A tryptophan, the second of a pair in one short loop, is the landmark of this site on a bacterial flavodoxin-like domain-containing protein. Around it lie loops rich in glycine, serine and threonine, and helices bearing both hydrophobic and basic side chains. The binder is a 64-residue minibinder with three helices. The structures and binding outcomes described here are all computed, not measured.

Target sequence: MKKILITYYSRTATTKKVAEILAEKLGADIEEIKDTVDRKGAKGYLISGRDATLRKLTVLEKSEKNLQDYDLAIIGTPIWSWNMSVPVRTYLHDHKGEFPEVAFFCTMGGSGDERAFREMGEIIGKQPVATLTLKTVEVVKNLAGERIDEFVGELN

Starting binder: DEFFDKLVEALEDYIDEEFDDSYEDEDEAVADFIKYLDETYGIKGLTKEEYILAADFIYDMLYN

Folding the sequences together gives this model.
Amino acid sequence: MKKILITYYSRTATTKKVAEILAEKLGADIEEIKDTVDRKGAKGYLISGRDATLRKLTVLEKSEKNLQDYDLAIIGTPIWSWNMSVPVRTYLHDHKGEFPEVAFFCTMGGSGDERAFREMGEIIGKQPVATLTLKTVEVVKNLAGERIDEFVGELN
Amino acid sequence: DEFFDKLVEALEDYIDEEFDDSYEDEDEAVADFIKYLDETYGIKGLTKEEYILAADFIYDMLYN
């Protein structure tokens, strides 16, 4: 039986919603990546996009789950400026060398998932066994169920 | 590609100059952004795909 941890960052709870659905469907443990920087509002979005373009790092609150206890880690990120969010980039760097087998998912406005997943794999030195890309609008409007089920099926 | 780049620039300017976090729903924000594209950037007559992309940017700003 595979032990699964889902870790994710979410600015506005959209990525969190996907993570929670995945956790229920997979029987996975779940943990939010918590940033110490406030990124709320439209200005927070703009600053976050500029920081992501520059591949900046941040300071995260301490993780409570130990990746070494799991057979699969699923890492979820919103896409900011065609790449992973700054908190997820930081998380991957902070835990380099600790990841088991990985899968990735993202929520995005239009594009950037391929670059984000490539760079995520490069940071940790592992290729994901599966990826899931969802448009932000699909998640907000509850239209993502079929794609989520397909991703879950790829992991079983 | 050229439309996408213009849209990115326009969204950044819209957020800096016009956007008010006190809007009531995402449809209003989309409508306001489309109006901004027309009035400030002279961008009108959007195809369906272009409209969807602009709306996706607003959803991303609000919810991603």

At the outset, the binder's first helix lies against target A42, L46 and the landmark W82. Its third helix runs past target Y45, G109 and V137, and its tail reaches the loops carrying target T12 and W80. Each variant is made from the working design, the best so far, and compared with it.

With A55Y/D60G present, the binder's hold on the target is predicted to loosen. Binder A55 has no stable contact to lose, but D60 rests against target Y45 and hydrogen-bonds to T136 and the G109 backbone. The variant cannot be placed on the target reliably. Glycine removes the carboxylate and tends to destabilize a helix, though the added tyrosine may share the blame.

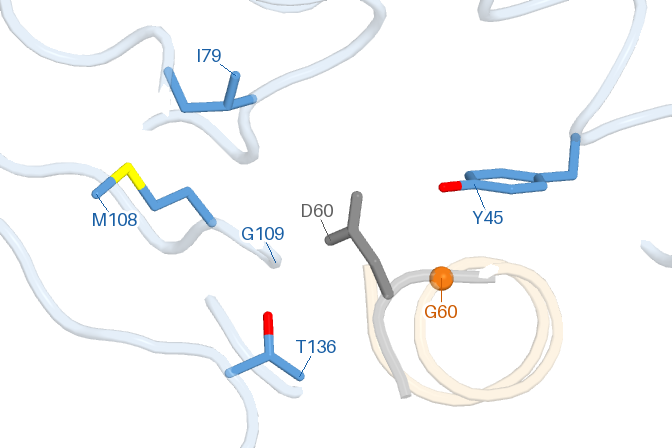
D60G near target Y45, G109 and T136, with the old side chain in gray, the new in orange and target residues in blue. Dashes in these pictures mark polar contacts in a single prediction; a bond that most other predictions lack is treated as absent in the text.

If L62K is introduced, the predicted verdict for binding is impairment. Binder L62 only grazes target R11 and T12, yet with lysine there the model finds no convincing arrangement for the complex. A positive charge near R11 may be unwelcome, or the leucine may support the binder's own fold.

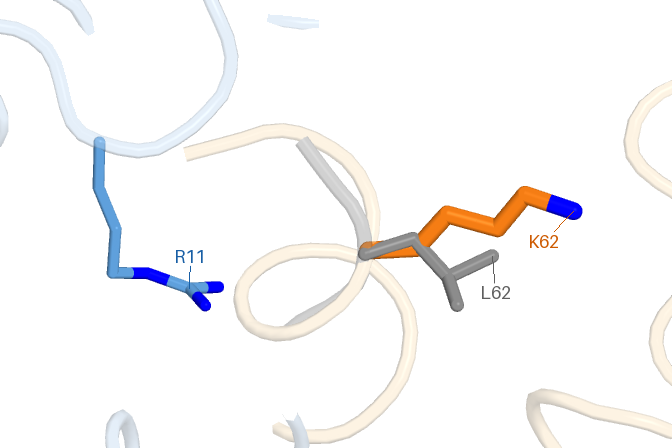
L62K beside target R11.

Put simply, F4K/F57L makes the binder stick much more tightly in the model. Lysine at binder position 4 still lies against target W82, and L57 now reaches that ring, where F57 had no lasting contact. Binder L53 joins them, L11 meets target L46, and E26 forms a salt bridge with target K141. The D56 bridge to target K135 and the D60 hydrogen bond to T136 are lost. Aliphatic chains probably fit around the indole better, but neither substitution can be credited alone. Both enter the working design.

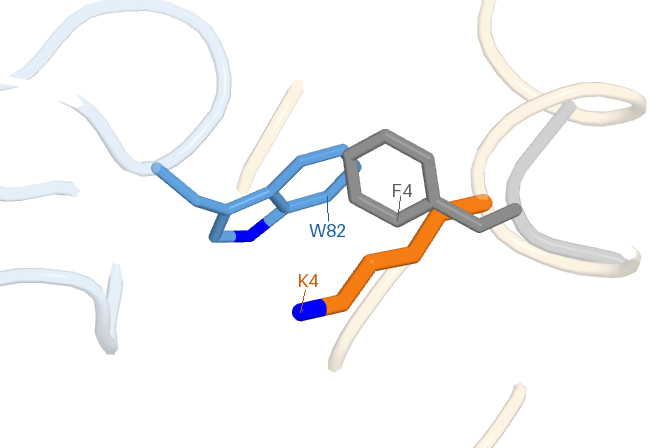
F4K at target W82, with the old binder laid onto the new pose.

With D56T in place, the modelled hold loosens sharply. Binder D56 lies against target G109 and G110, whereas threonine keeps only G109. Farther off, binder L11 leaves target Y45 and L46, and the E26 salt bridge breaks. A glycine-rich loop offers exposed backbone to a small carboxylate, and a neutral, β-branched residue seems a poor replacement.

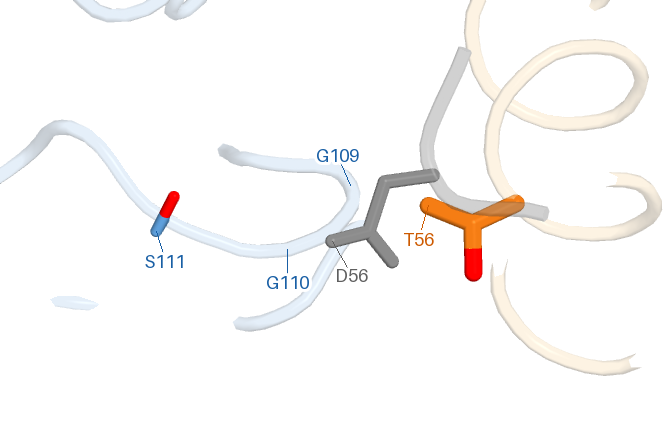
D56T beside target G109, G110 and S111.

If E26R is introduced, binding is expected to suffer. On the binder's second helix, E26 pairs with target K141, and arginine puts a positive charge beside that lysine instead. Binder Y63 also loses touch with target V137. Exchanging attraction for repulsion is the likely cause.

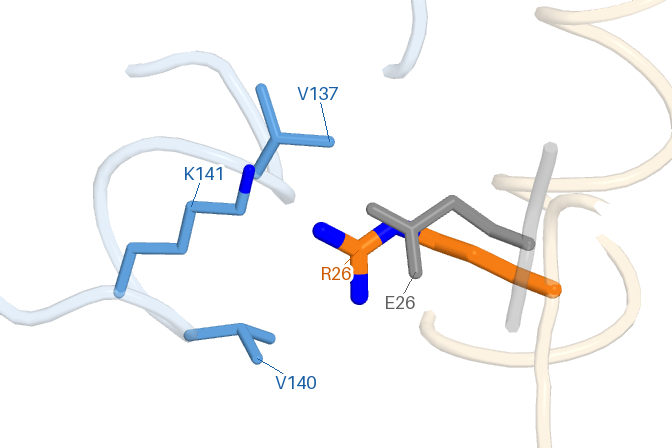
E26R near target V137, V140 and K141.

N64Y makes the binder stick far less tightly, by prediction. The binder's terminal asparagine nestles against target P78, T107 and T136. Its backbone hydrogen-bonds to target T12 and W80, and its side chain to I79 and T107. With tyrosine, no dependable binding mode emerges. The ring is presumably too large for this polar recess and cannot reproduce the amide's bonds.

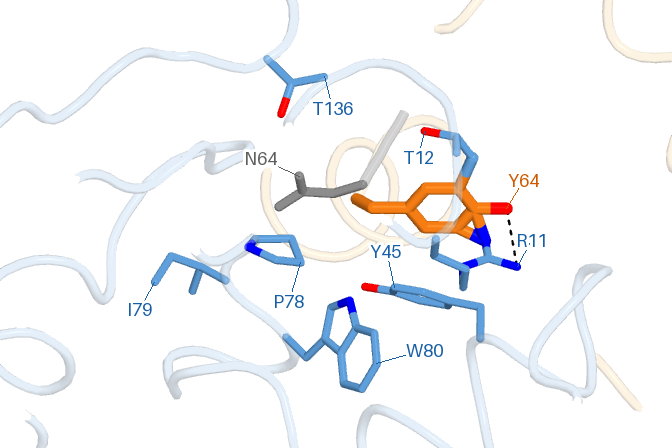
N64Y among target T12, P78, I79, W80 and T136.

Provided M61I is present, the predicted hold tightens. Binder I61 does what methionine did, resting on target A42 and Y45 and bonding to R11 through its backbone. The changes come elsewhere: binder L7 and D56 gain target W82, and L57 gains S81, while D60 gives up its hydrogen bond to the G109 backbone. The stiffer, shorter side chain may seat the helix better against the tryptophan loop. I61 joins the working design.

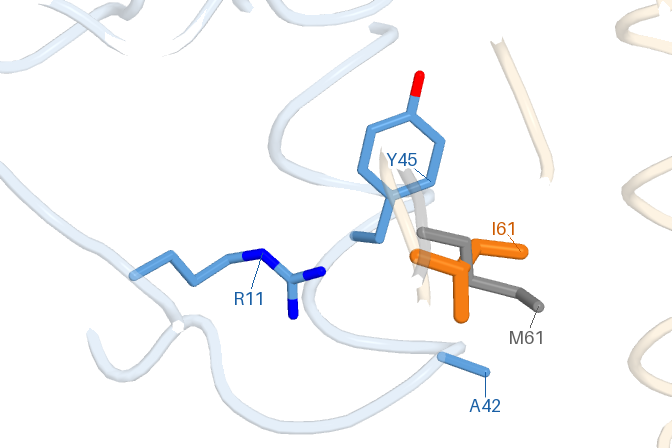
M61I against target R11, A42 and Y45.

If L11A is introduced, the computed verdict is severe impairment. Binder L11 covers target Y45 and L46, and alanine is too short to reach either. Binder K4 and L7 also come off target W82, and new contacts, including I15 with target K43, do not compensate. The leucine appears to anchor the first helix on this hydrophobic patch.

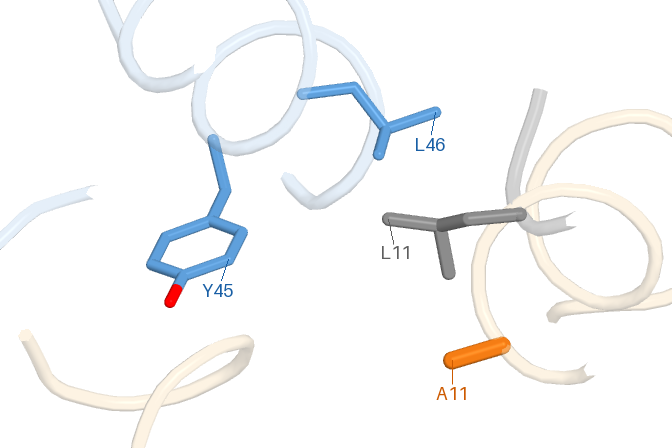
L11A facing target Y45 and L46.

Put simply, D16Q weakens the predicted grip. In the working design, binder D16 forms a salt bridge with target K43, while glutamine finds no regular partner. It remains polar but has no charge, which suggests that the ion pair is worth having.

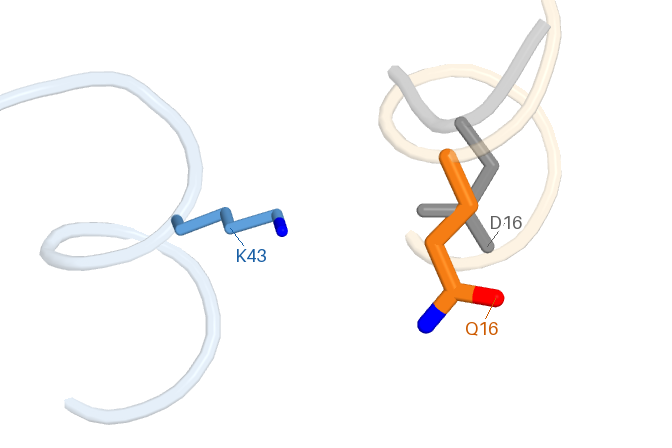
D16Q beside target K43.

With L57M present, the hold is expected to loosen greatly. Binder L57 sits against target S81 and W82, and methionine settles on neither. Binder L7 and V8 lose W82 too. Methionine is also hydrophobic, so shape is the likelier issue: compact, branched leucine seems to fit where a flexible chain, or the original phenylalanine, does not.

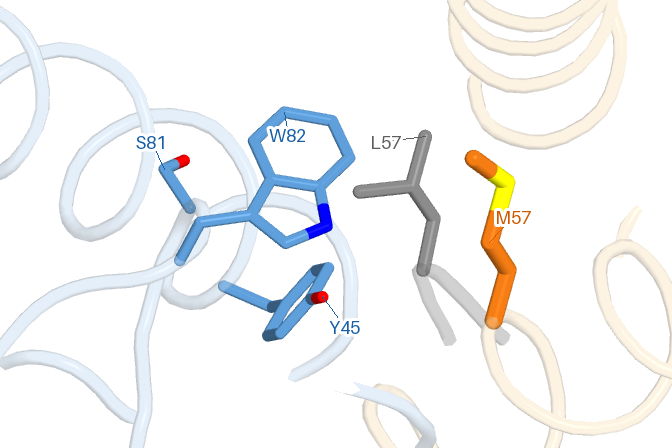
L57M near target Y45, S81 and W82.

If L11Y/L62E is introduced, the predicted result is a large impairment. Binder L11 normally lies on target Y45 and L46, and L62 just brushes T12. The variant's placement is too uncertain to read contacts from. Tyrosine may crowd the hydrophobic patch, or glutamate may disturb the binder's fold. Both charges have now fared poorly at position 62, which hints at a need for hydrophobicity, but the paired substitution leaves that unproven.

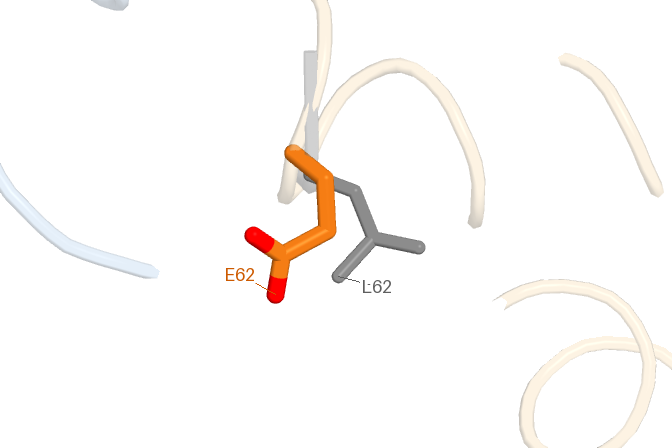
L62E, with the variant laid onto the earlier design's pose and no target residue close enough to draw.

D16W leaves the binder sticking much less tightly in the model. The tryptophan does find the target, lying against K43 and L46, but the salt bridge to K43 is gone. Binder I15 and D21 pick up target K43 and A42, while K4 and L7 leave W82. As with glutamine, the lost charge probably matters, and here the added bulk may also shift the first helix.

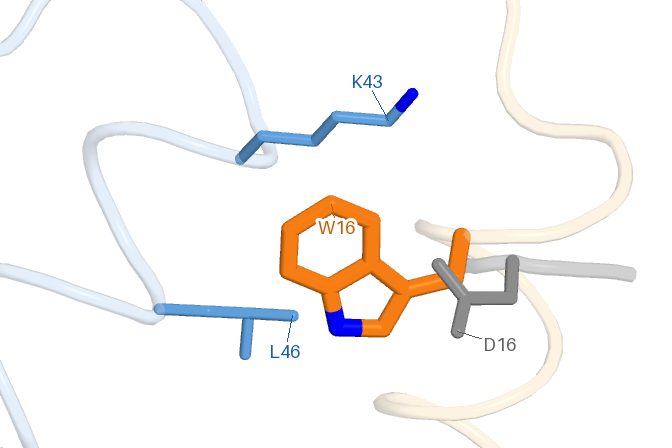
D16W against target K43 and L46.

With E26P in place, the computed hold slackens considerably. Binder E26 now touches target V137 as well as pairing with K141, and proline does neither. Across the interface, binder L7 and V8 lose target W82. Besides removing the charge, proline may distort the second helix.

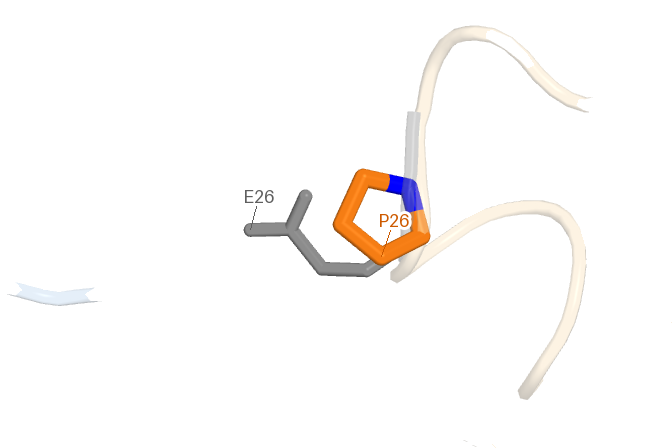
E26P, with the old binder laid onto the new pose and no target residue near enough to show.

If E26S/L53N is introduced, binding is predicted to be badly impaired. Serine at binder position 26 misses target V137 and K141, and asparagine at 53 gives up the leucine's contact with W82. Binder K4 and L7 also leave that ring. A salt bridge and a hydrophobic contact disappear together, so their costs cannot be separated.

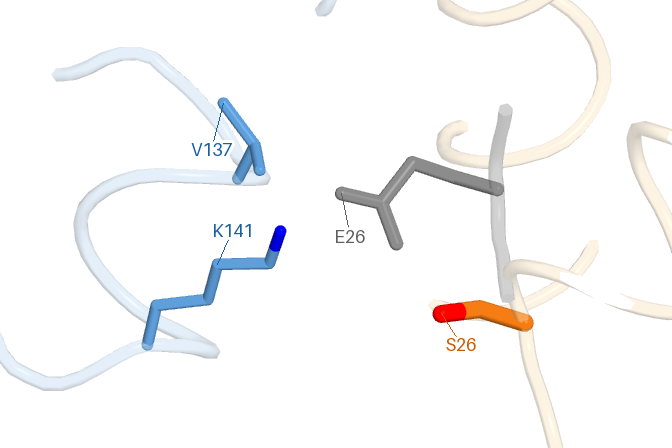
E26S near target V137 and K141.

Put simply, V8F makes the binder stick more tightly, by prediction. Binder V8 touches target W82, whereas phenylalanine extends to the target helix and lies across L46, G49 and R50. Glycine's missing side chain leaves a shallow hollow that plausibly suits a flat ring, flanked by leucine and the aliphatic stem of arginine. F8 is carried into the working design.

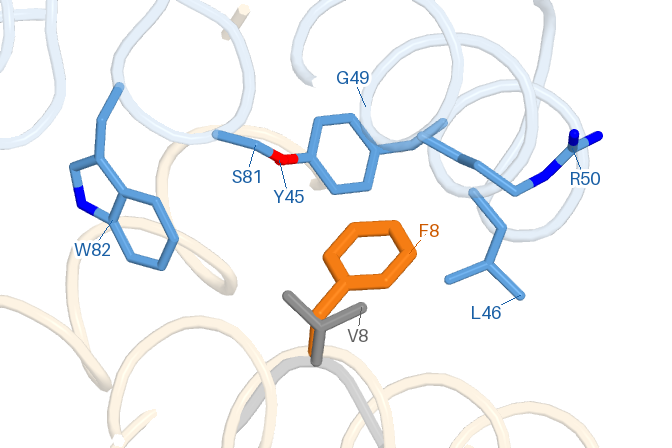
V8F among target L46, G49, R50 and W82.

With L7Y present, the modelled hold loosens markedly. Binder L7 rests on target W82, but tyrosine makes no sustained contact, and neighboring F8 slips off target G49 and R50. Gains by binder Y59 at target V140 and K141 do not make up for it. The larger, more polar side chain apparently cannot take leucine's place beside the indole.

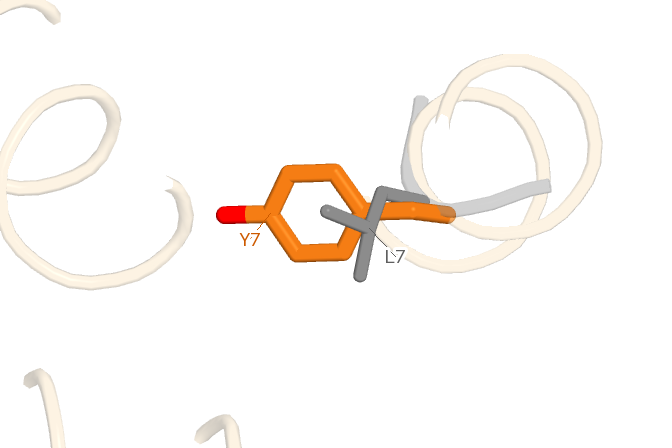
L7Y, with the old binder laid onto the new pose and no target residue within drawing distance.

If D60E is introduced, the expected verdict is strong impairment. In the working design, binder D60 hydrogen-bonds to target Y45 and the S81 backbone. Glutamate bonds instead to target T136 and the G109 backbone, as aspartate did in the starting design, and binder K4 and L7 lose W82. The charge is unchanged, so the extra methylene probably favors a less productive seating of the binder.

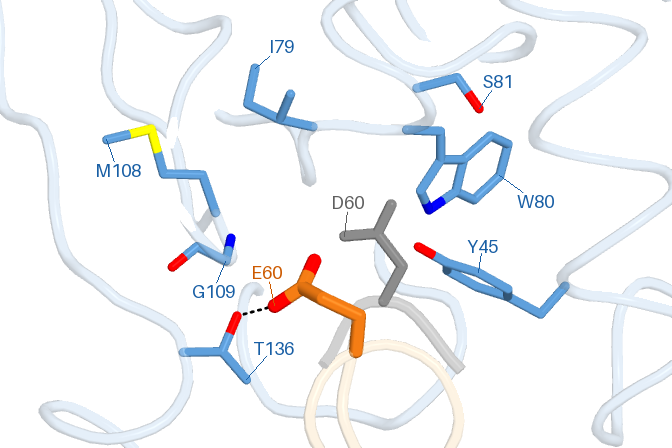
D60E among target Y45, S81, G109 and T136.

L57M, now made with F8 present, makes the binder stick far less tightly in the prediction. Methionine only skims target Y45 and W82, where leucine sat against S81 and W82. Binder L7 again loses W82, and F8 loses target G49. Seeing this in two backgrounds strengthens the case that leucine's shape matters.

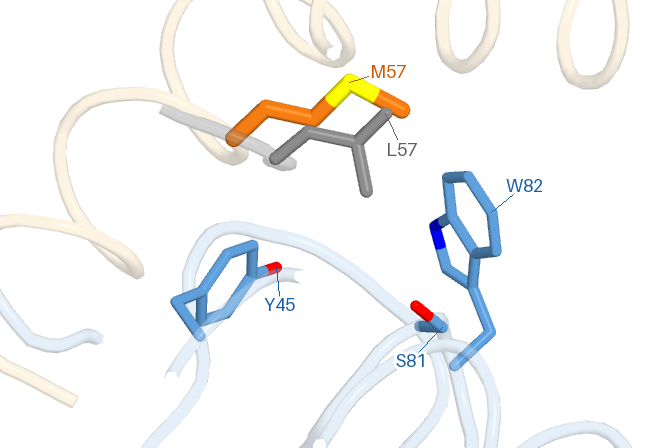
L57M beside target Y45, S81 and W82.

With L7R/F19L in place, the predicted hold loosens drastically. Binder L7 had been touching target W82, and F19, in the loop after the first helix, target A42. The model can no longer position the binder with any assurance. A charged residue in the hydrophobic cluster is a plausible cause, in keeping with L7Y, but the smaller side chain at 19 may contribute.

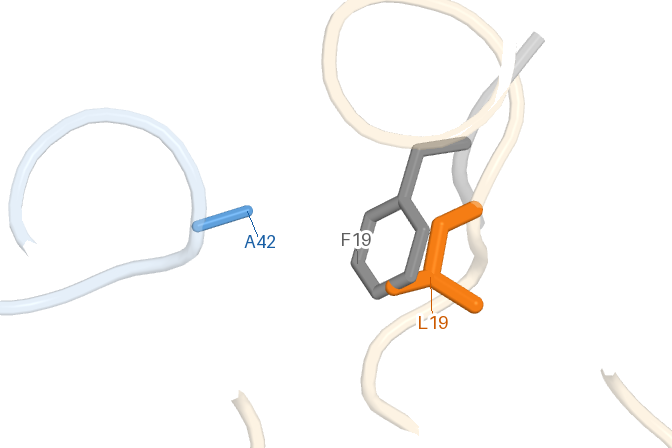
F19L beside target A42.

The best design overall carries F4K/V8F/F57L/M61I. It is predicted to bind far better than the starting design, and its interface is modelled with confidence.

Final binder: DEFKDKLFEALEDYIDEEFDDSYEDEDEAVADFIKYLDETYGIKGLTKEEYILAADLIYDILYN

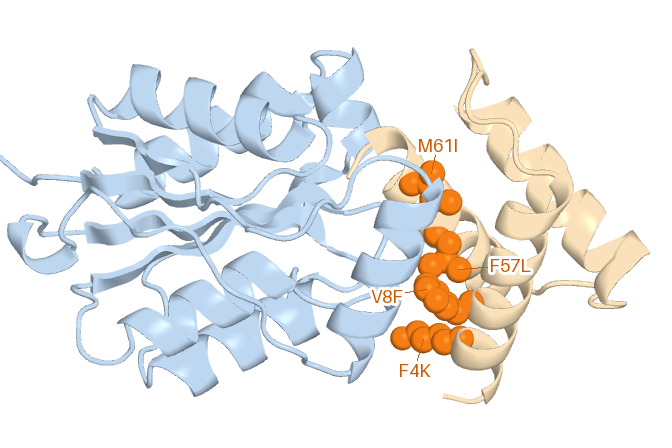
The whole final complex, with the target in pale blue, the binder in pale orange and side chains that differ from the start as orange spheres.

The predictions favor, above all, a close aliphatic fit around target W82, supplied by binder L7, L53 and L57. Binder K4 also touches the ring, though it lies near the like charge of target R115 and was never tested alone. Along the target helix from A42 to R50, they favor leucine at binder position 11, phenylalanine at 8 and isoleucine over methionine at 61.

At the target's loops, the preference is for short polar side chains: aspartate at binder position 56 by G109 to S111, aspartate at 60 by Y45 and S81, and asparagine at 64 in the recess by I79 and T107. Acidic residues are favored at binder position 26, opposite target K141, and at 16, which paired with target K43 when tested, although that bridge is not among the final design's contacts.

The changes to avoid, on these predictions, are removing or reversing those charges, enlarging binder residues 60 or 64, shrinking 11, and charging 62. Tyrosine at 7 and methionine at 57 are also disfavored. Many of the variants predicted to be weaker pull the first helix off target W82, even from a distance, so a new contact is unlikely to pay if it costs the packing around that tryptophan.